# Substitutions in an antibody against an HTH OST-type domain

A lone tryptophan sits on a strand of the target, an HTH OST-type domain-containing protein from Panagrolaimus sp. JU765. It shares the binding site with strand glutamates, a loop, and helices bearing acidic and nonpolar side chains. The binder is an antibody Fv.

Target sequence: MPPDDFEKIRRQVHTIVSTDANGMSLEDLLEDIKAMFGYDLPELAKDHGYTAVQLLEMMVDDVIVETNGDEYWIQAMVKQDTKHV

Starting design: VH: QVQLVQSGAEVKKPGASVKVSCKASGYTFSSYGISWVRQAPGQGIEWMGWINAFNGVTNYAQKVQGRVTMTTDRSTSTAYMDLRSLRSDDTAVYYCARGSPPGPGGTPRGLNMNVWGQGTTVTVSS VL: DVVMTQSPLSLPVTLGQPASISCRSSQSVQLLPNLNYLNWFQQRPGQSPRRLIYKAKLRASGVPDRFSGSGSGTDFTLKISRVEAEDVGFYYCMQDFSIPVTFGGGTKVEIK

In silico complex, binder last:
Amino acid sequence: MPPDDFEKIRRQVHTIVSTDANGMSLEDLLEDIKAMFGYDLPELAKDHGYTAVQLLEMMVDDVIVETNGDEYWIQAMVKQDTKHV
Amino acid sequence: QVQLVQSGAEVKKPGASVKVSCKASGYTFSSYGISWVRQAPGQGIEWMGWINAFNGVTNYAQKVQGRVTMTTDRSTSTAYMDLRSLRSDDTAVYYCARGSPPGPGGTPRGLNMNVWGQGTTVTVSS
Amino acid sequence: DVVMTQSPLSLPVTLGQPASISCRSSQSVQLLPNLNYLNWFQQRPGQSPRRLIYKAKLRASGVPDRFSGSGSGTDFTLKISRVEAEDVGFYYCMQDFSIPVTFGGGTKVEIK
């Protein structure tokens, strides 16, 4: 996946997930991405050889991927302020 | 295939109770919530409440709060809606519907209601 | 509570012609730009409701592409591009942005 495309997707995911402090189910996230940005994340990830979960797991500074045994849960990671700002 | 099958029609007198069942199949029952709605004859649709099938947490519409109890039985993949102190204006078709999986906070972002039961007619008459 | 108001209440249509149903919410059901928690349901005579549209504009699985949804914030529209005989029935909008979940009063679609 081109780095600029990954960065765009990462920002889009973080924008949605950060609206809920407790996080959201994977199914709800995928639906919100499709509604808001017009693409199917599982299909996009598959085109680059990943599952949607694998792609989300690569976003290590933005999201936390967890499971309850049957489903995946996605939580936003709160970013620390940078020293230069 | 995902399916919700409800119990049969009920005829009740005012003051009685009714318990409607909703048996789920084709998916992991405890991973989803169940909504209950009703539709009075010739009327629109009214949401009654929702239950998390994993942990049993409920959210009831204020109009029926105090008279309704929603439960699940994981061993039979069945949701139940128990409505007490029935009145004639409780006459309706009652539906269960499956929504989105709850998030880690125990609730879904939206309810969605993408799979519906066939409906259960409850008639309350003197 | 979010009040959902549909218009028209009755919509006689000619087979093969377009149809349009309006839904207005008393409060915004928009979480983020292009992300609206607004749904459309179809209820054919004698049947359970069936979800047609979710998130204002996404078609549910198995729903024909003659059905489309649009709108944002408080104003939403369901369109049927070419009405077929099987489209007769009631149509309801529903918001699941906030609890309690609320439905519009319904629109009866019938062939004239």

All structures and outcomes here come from computation, not from experiment. Binder residues are marked heavy or light, and all others belong to the target. Numbering runs sequentially along each chain. Each mutant is made from, and compared with, the working design, meaning the best so far.

## Heavy P101I and light Y37K

Heavy Pro101, in CDR-H3, touches Glu27 and Glu71 and has a backbone hydrogen bond with Ser25. Light Tyr37, in CDR-L1, hydrogen-bonds to Asp32. What happens with isoleucine and lysine in their places?

The mutant comes out behind in the prediction and is dropped. Heavy Ile101 adds a backbone bond with Glu27, but light Lys37 finds no steady partner, and heavy Pro102 loses its backbone bond to Trp73. A positive charge apparently does not guarantee a replacement for a well-placed hydroxyl.

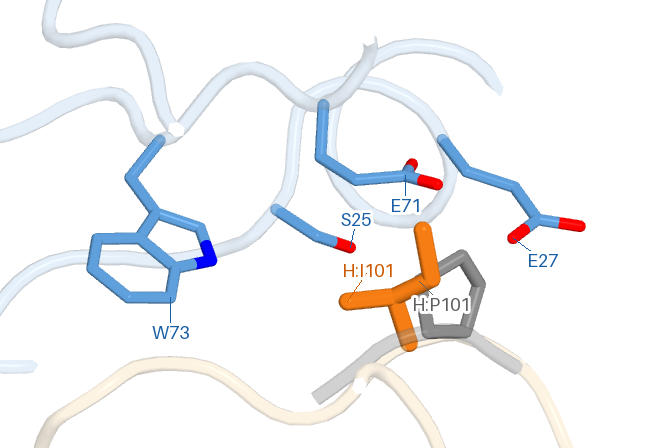
Heavy P101I beside Ser25, Glu27, Glu71 and Trp73, with the old side chain gray, the new one orange and target residues blue. Here and below, any dashes link polar atoms that lie close in one sampled model; the text goes by what most predictions agree on, which may be fewer bonds.

## Heavy P101K and light N34G

What if heavy Pro101, next to Glu71, becomes lysine, while light Asn34, resting against Met36, becomes glycine?

Computed binding goes up, and this becomes the working design. Heavy Lys101 forms a salt bridge with Glu71 and backbone bonds with Ser25 and Glu27, while light Gly34 only grazes Ala35 and Met36. The new charge pair plausibly outweighs hydrogen bonds lost at Asp28 and Glu31, though the glycine may contribute.

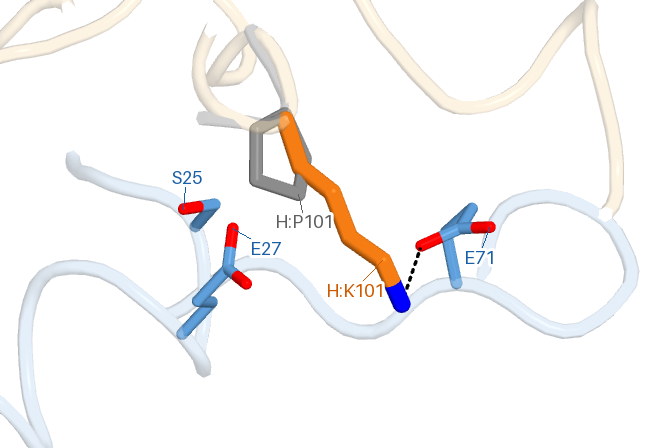
Heavy P101K with Ser25, Glu27 and Glu71.

## Heavy T107S and light F97L

Neither heavy Thr107 in CDR-H3 nor light Phe97 in CDR-L3 holds steady contact with the target. Does trimming them to serine and leucine matter?

The mutant is predicted to bind more tightly, so both substitutions are kept. Heavy Ser107 just brushes Asp20, light Leu97 stays out of contact, and light Leu35 now reaches Met36. These small shifts do not clearly explain the gain.

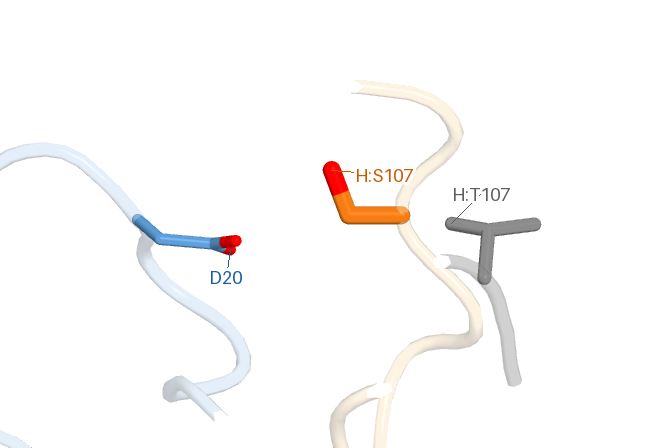
Heavy T107S near Asp20.

## Heavy K101E and P104R

Heavy Lys101 pairs with Glu71, and heavy Pro104 lies against Gly23, Met24 and Trp73. How do glutamate and arginine fare there?

The modelled interaction gets much weaker, and the working design stands. Heavy Arg104 gains a salt bridge with Glu66, but heavy Glu101 lacks the lysine's backbone bonds and puts a negative charge beside Glu71. Turning attraction into repulsion is the likely cost.

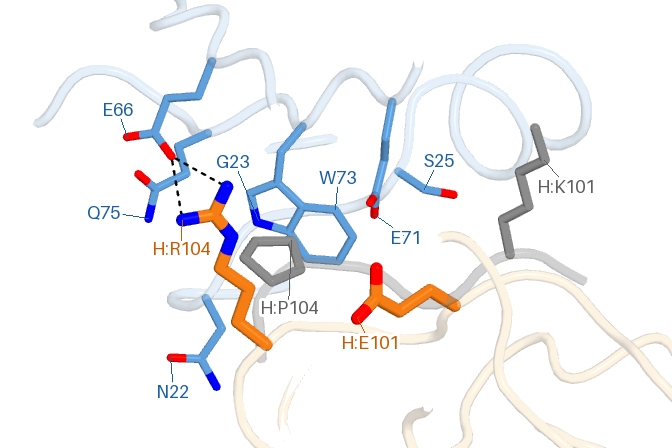
Heavy K101E and P104R amid target residues including Glu66, Glu71 and Trp73.

## Light L31F and K55L

Light Leu31 touches Thr19, while light Lys55, in CDR-L2, forms salt bridges with Glu31 and Asp32 and meets Ala35. What do phenylalanine and leucine do in these positions?

Computed binding falls sharply, and neither is kept. The complex cannot be modelled reliably, so its contacts are unknown. Removing a positive charge from the acidic helix's neighborhood is a reasonable suspect, but so is the bulkier ring.

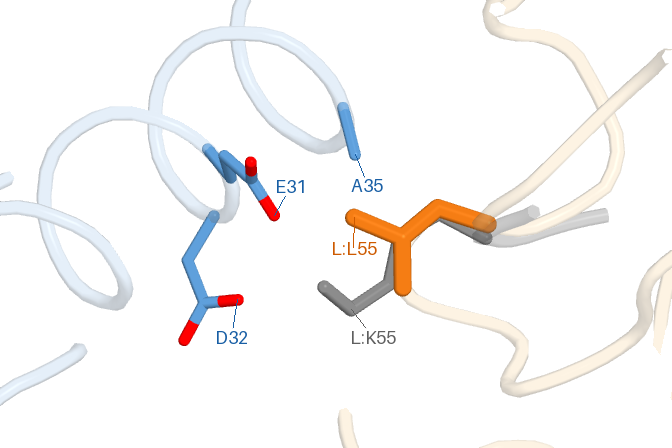
Light K55L with Glu31, Asp32 and Ala35.

## Heavy P104E and light G34N

Suppose glutamate replaces heavy Pro104 against Gly23, Met24 and Trp73, and light Gly34, skimming Ala35 and Met36, returns to asparagine. Which way does the prediction move?

This mutant comes out far behind and is discarded. Light Asn34 regains Met36, but heavy Glu104 hardly reaches even Asn22, and heavy Lys101 loses its backbone bonds. An acid probably suits this negative surface poorly and unsettles CDR-H3.

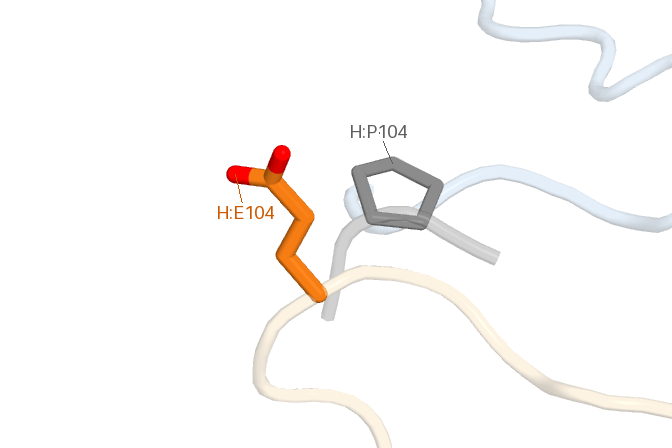
Heavy P104E, with the old binder laid onto the new pose.

## Heavy P104R and P108R

Heavy Pro104 sits against Gly23, Met24 and Trp73, whereas heavy Pro108 has no lasting contact. What follows when both become arginine?

The modelled interaction gets stronger, and both join the working design. Heavy Arg104 lies along Asn22, Gly23 and Trp73, bonds backbone to backbone with Gly23, and pairs with Glu66. Heavy Arg108 has no steady partner, though its charge or the loss of proline could help. The earlier setback with heavy P104R now looks attributable to the accompanying heavy K101E.

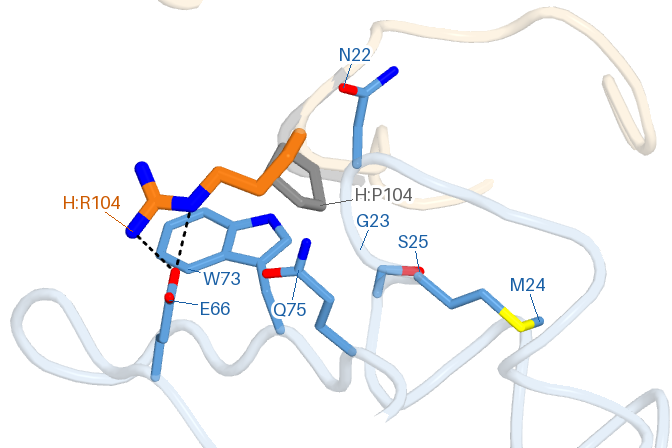
Heavy P104R with neighbors including Asn22, Gly23, Glu66 and Trp73.

## Heavy K101R and G103L

Heavy Lys101 engages Ser25, Glu27 and Glu71, and heavy Gly103 skims Gly23, Met24, Ser25 and Trp73. How do arginine and leucine compare?

The mutant is predicted to bind far more weakly and is set aside. Heavy Arg101 pairs with Asp28 instead of Glu71, heavy Leu103 finds no stable contact, and heavy Pro102 loses its bond to Trp73. Either substitution could be displacing the loop, even though its charge is preserved.

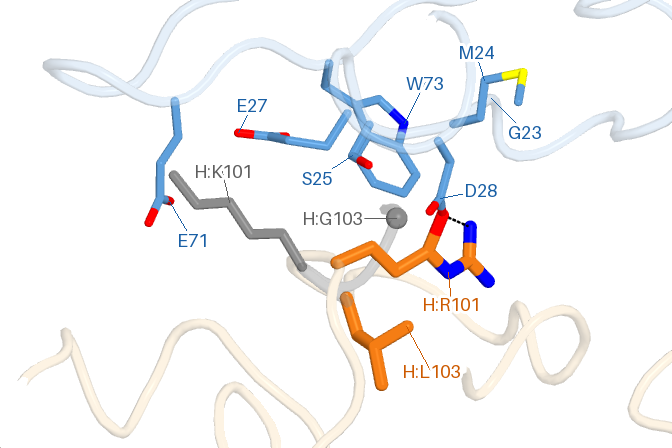
Heavy K101R and G103L near Ser25, Glu27, Asp28, Glu71 and Trp73.

## Heavy S31N and light L35K

Heavy Ser31, in CDR-H1, hydrogen-bonds to Glu71, and light Leu35 nestles against Asp32 and Met36. What is the effect of asparagine and lysine?

The pair comes out far behind in the prediction and is not adopted. No trustworthy arrangement of the complex emerges. Lysine may be costly to bury beside Met36 despite the nearby acid, but there are no contacts to confirm this.

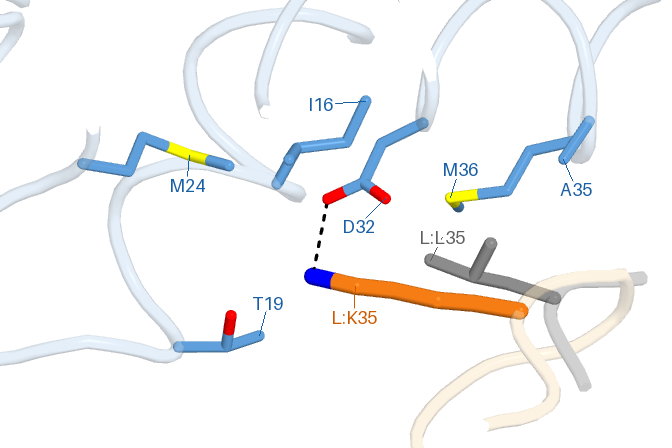
Light L35K with target residues including Ile16, Asp32 and Met36.

## Heavy S31M and K101E

Glu71 accepts a hydrogen bond from heavy Ser31 and forms a salt bridge with heavy Lys101. What if these partners become methionine and glutamate?

Computed binding goes down steeply, leaving the working design unchanged. Heavy Met31 touches Asn68 and Glu71 without the hydrogen bond, heavy Glu101 again sits near Glu71, and backbone bonds to Trp73 and Gly23 disappear. The repeated result supports repulsion as a cause.

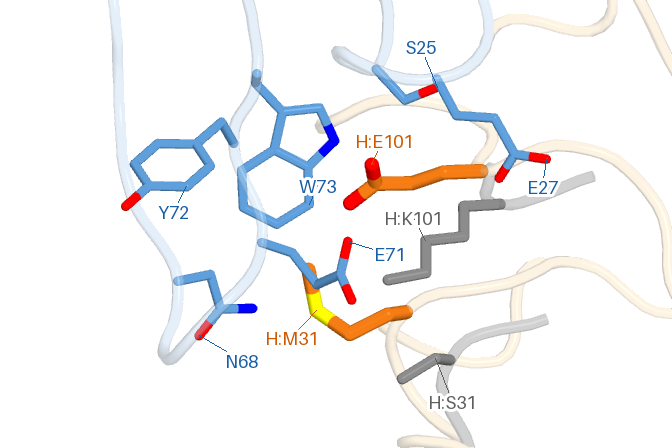
Heavy K101E and S31M near Ser25, Asn68, Glu71 and Trp73.

## Heavy S100R and light L31G

Heavy Ser100 touches Glu27 and hydrogen-bonds to Asp28, while light Leu31 covers Thr19. Where do arginine and glycine leave the design?

It is predicted to bind much more weakly, so neither stays. Heavy Arg100 makes salt bridges with Asp28 and Glu31, yet heavy Lys101 loses its backbone bonds and light Gly31 gives up Thr19. The added charge pairs seem unable to repay the lost fit.

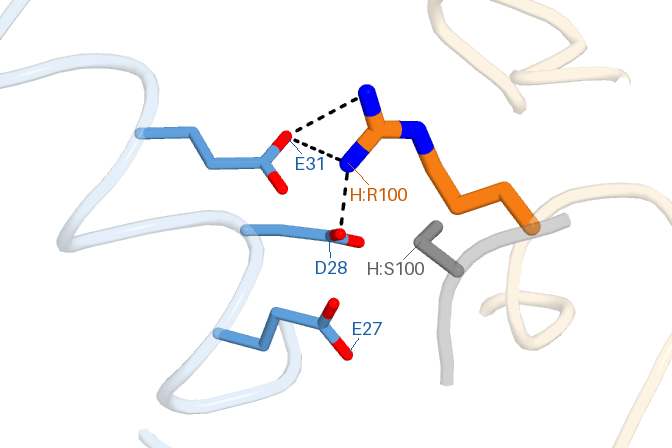
Heavy S100R with Glu27, Asp28 and Glu31.

## Heavy S31A and light L35S

Heavy Ser31 bonds to Glu71, and light Leu35 contacts Asp32 and Met36. What comes of shrinking them to alanine and serine?

The modelled interaction weakens greatly, and the mutant is dropped. Heavy Ala31 touches Glu71 but lacks the hydroxyl. Light Ser35 still meets Met36 and hydrogen-bonds to Asp32, while light Lys55 loses Glu31 and heavy Ser100 loses its bond to Asp28. Less nonpolar cover and disturbed polar contacts may both count.

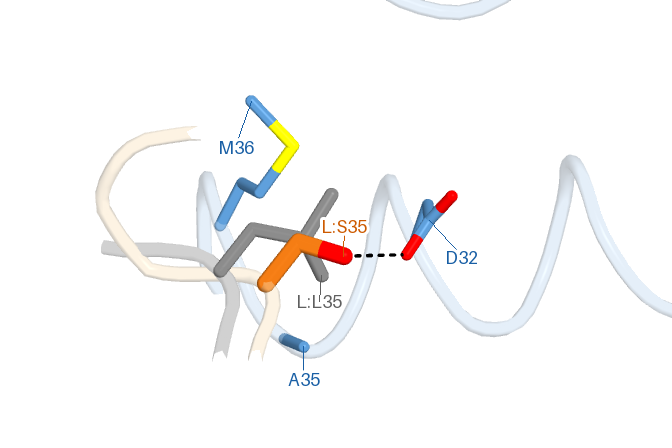
Light L35S beside Asp32, Ala35 and Met36.

## Heavy S100G and R104W

Heavy Ser100 bonds to Asp28, and heavy Arg104 engages Asn22, Gly23, Glu66 and Trp73. How does the interface respond to glycine and tryptophan?

Computed binding drops a long way, so the working design holds. Heavy Gly100 has no steady contact. Heavy Trp104 meets Trp73 and Gln75 and hydrogen-bonds to Glu66, but the salt bridge and the Gly23 backbone bond are gone. The ring's contacts apparently cannot offset the combined losses.

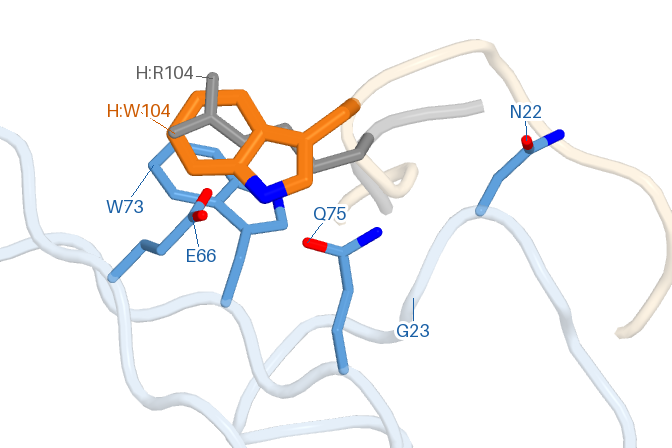
Heavy R104W among Asn22, Gly23, Glu66, Trp73 and Gln75.

## Light L32I and L58I

Light Leu32 fits among Thr15, Ile16, Thr19 and Met36, and light Leu58 leans on Lys34 and Ala35. Does changing both to isoleucine make a difference?

The mutant lands far behind in the prediction and is rejected. Light Ile58 keeps its partners, but light Ile32 loses Thr15 and Ile16, and CDR-H3 sheds hydrogen bonds despite gaining a salt bridge to Asp32. Branching closer to the backbone probably fits the patch around Ile16 less well.

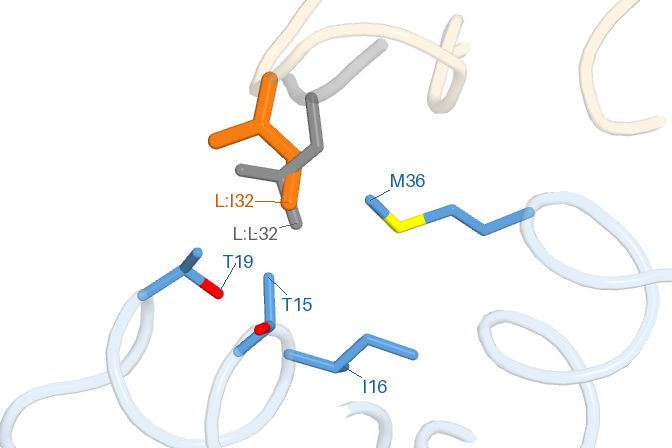
Light L32I with Thr15, Ile16, Thr19 and Met36.

## Light Y37E and L58Y

Light Tyr37 bonds to Asp32, and light Leu58 touches Lys34 and Ala35. What results from glutamate and tyrosine here?

Predicted binding is much weaker, and neither is retained. Light Tyr58 hydrogen-bonds to the Lys34 backbone, but light Glu37 brings a like charge close to Asp32, and heavy Lys101 loses its backbone bonds. Repulsion at the helix may shift the whole interface.

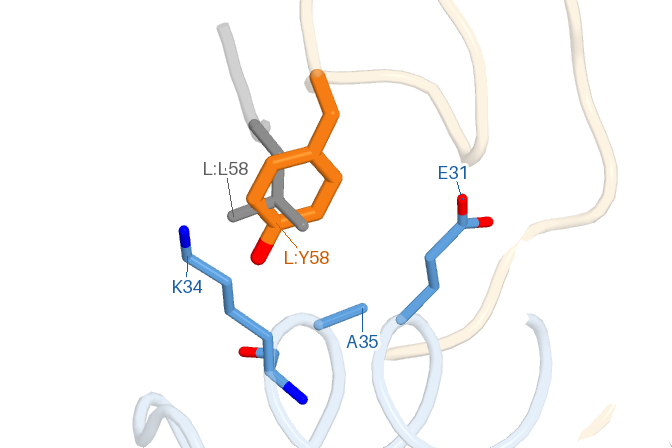
Light L58Y near Glu31, Lys34 and Ala35.

## Heavy G103Y and light L31V

Heavy Gly103 lightly brushes Trp73 and the loop around Met24, and light Leu31 meets Thr19. What do tyrosine and valine bring?

Computed binding goes down, and the working design remains. Light Val31 keeps Thr19. Heavy Tyr103 spreads over the target loop and Trp73 and bonds to the Asn22 backbone, but heavy Arg104 loses Asn22 and its Gly23 bond. The neighbors may be competing for one surface.

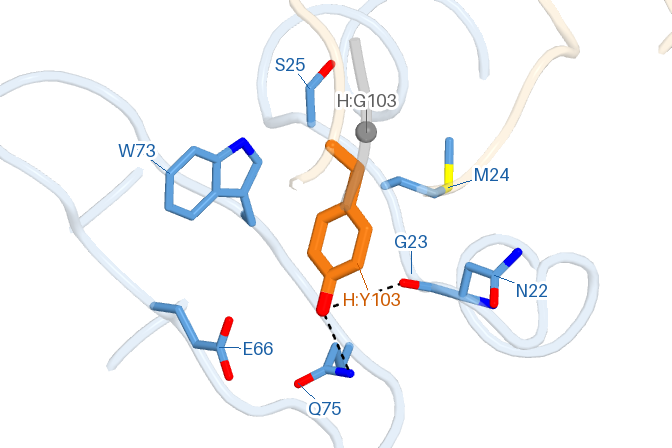
Heavy G103Y with target residues including Asn22, Gly23, Met24 and Trp73.

## Heavy G105Y and light Y37I

Heavy Gly105 grazes Asn22 and Gly23, while light Tyr37 bonds to Asp32. How do tyrosine and isoleucine perform in their places?

The modelled interaction becomes far weaker, and both are discarded. Heavy Tyr105 reaches Asn22 and Trp73 and hydrogen-bonds to Glu66, but light Ile37 has no steady contact and heavy Lys101 loses its backbone bonds. Losing the Asp32 bond, crowding CDR-H3, or both could be responsible.

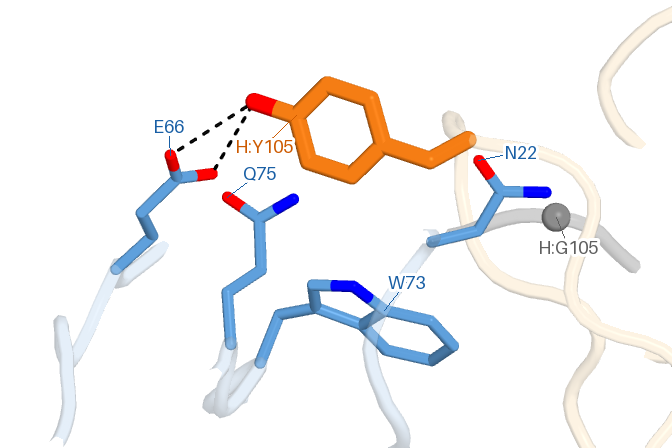
Heavy G105Y with Asn22, Glu66, Trp73 and Gln75.

## Heavy P101K, P104R, T107S and P108R with light N34G and F97L

These substitutions make up the best design overall, which has a confidently modelled interface and is predicted to bind far more tightly than the start.

Final design: VH: QVQLVQSGAEVKKPGASVKVSCKASGYTFSSYGISWVRQAPGQGIEWMGWINAFNGVTNYAQKVQGRVTMTTDRSTSTAYMDLRSLRSDDTAVYYCARGSKPGRGGSRRGLNMNVWGQGTTVTVSS VL: DVVMTQSPLSLPVTLGQPASISCRSSQSVQLLPGLNYLNWFQQRPGQSPRRLIYKAKLRASGVPDRFSGSGSGTDFTLKISRVEAEDVGFYYCMQDLSIPVTFGGGTKVEIK

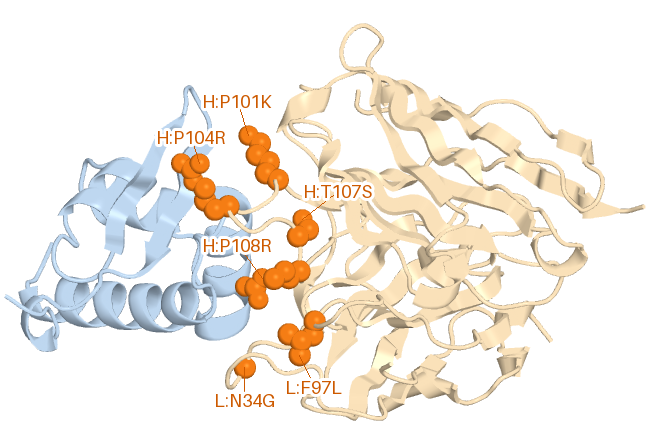
The whole final complex, with the target pale blue, the binder pale orange and side chains that differ from the start as orange spheres.

## What this target wants from a binder

The predictions favor well-placed positive charges: heavy Lys101 at Glu71, heavy Arg104 at Glu66 and against Trp73, and light Lys55 at Glu31 and Asp32. They also favor keeping hydroxyls opposite acids, with heavy Ser31 at Glu71, heavy Ser100 at Asp28 and light Tyr37 at Asp32. Leucines at light 31, 32, 35 and 58 suit the helical surface around Ile16, Thr19, Ala35 and Met36. Because substitutions come in pairs, each individual preference is an inference.

The predictions disfavor glutamate at heavy 101, heavy 104 or light 37, polar replacements for light Leu35, and bulk at heavy Gly103 or Gly105. New side-chain contacts appear to be a poor trade when they cost CDR-H3 its backbone hydrogen bonds with Gly23, Ser25, Glu27 or Trp73.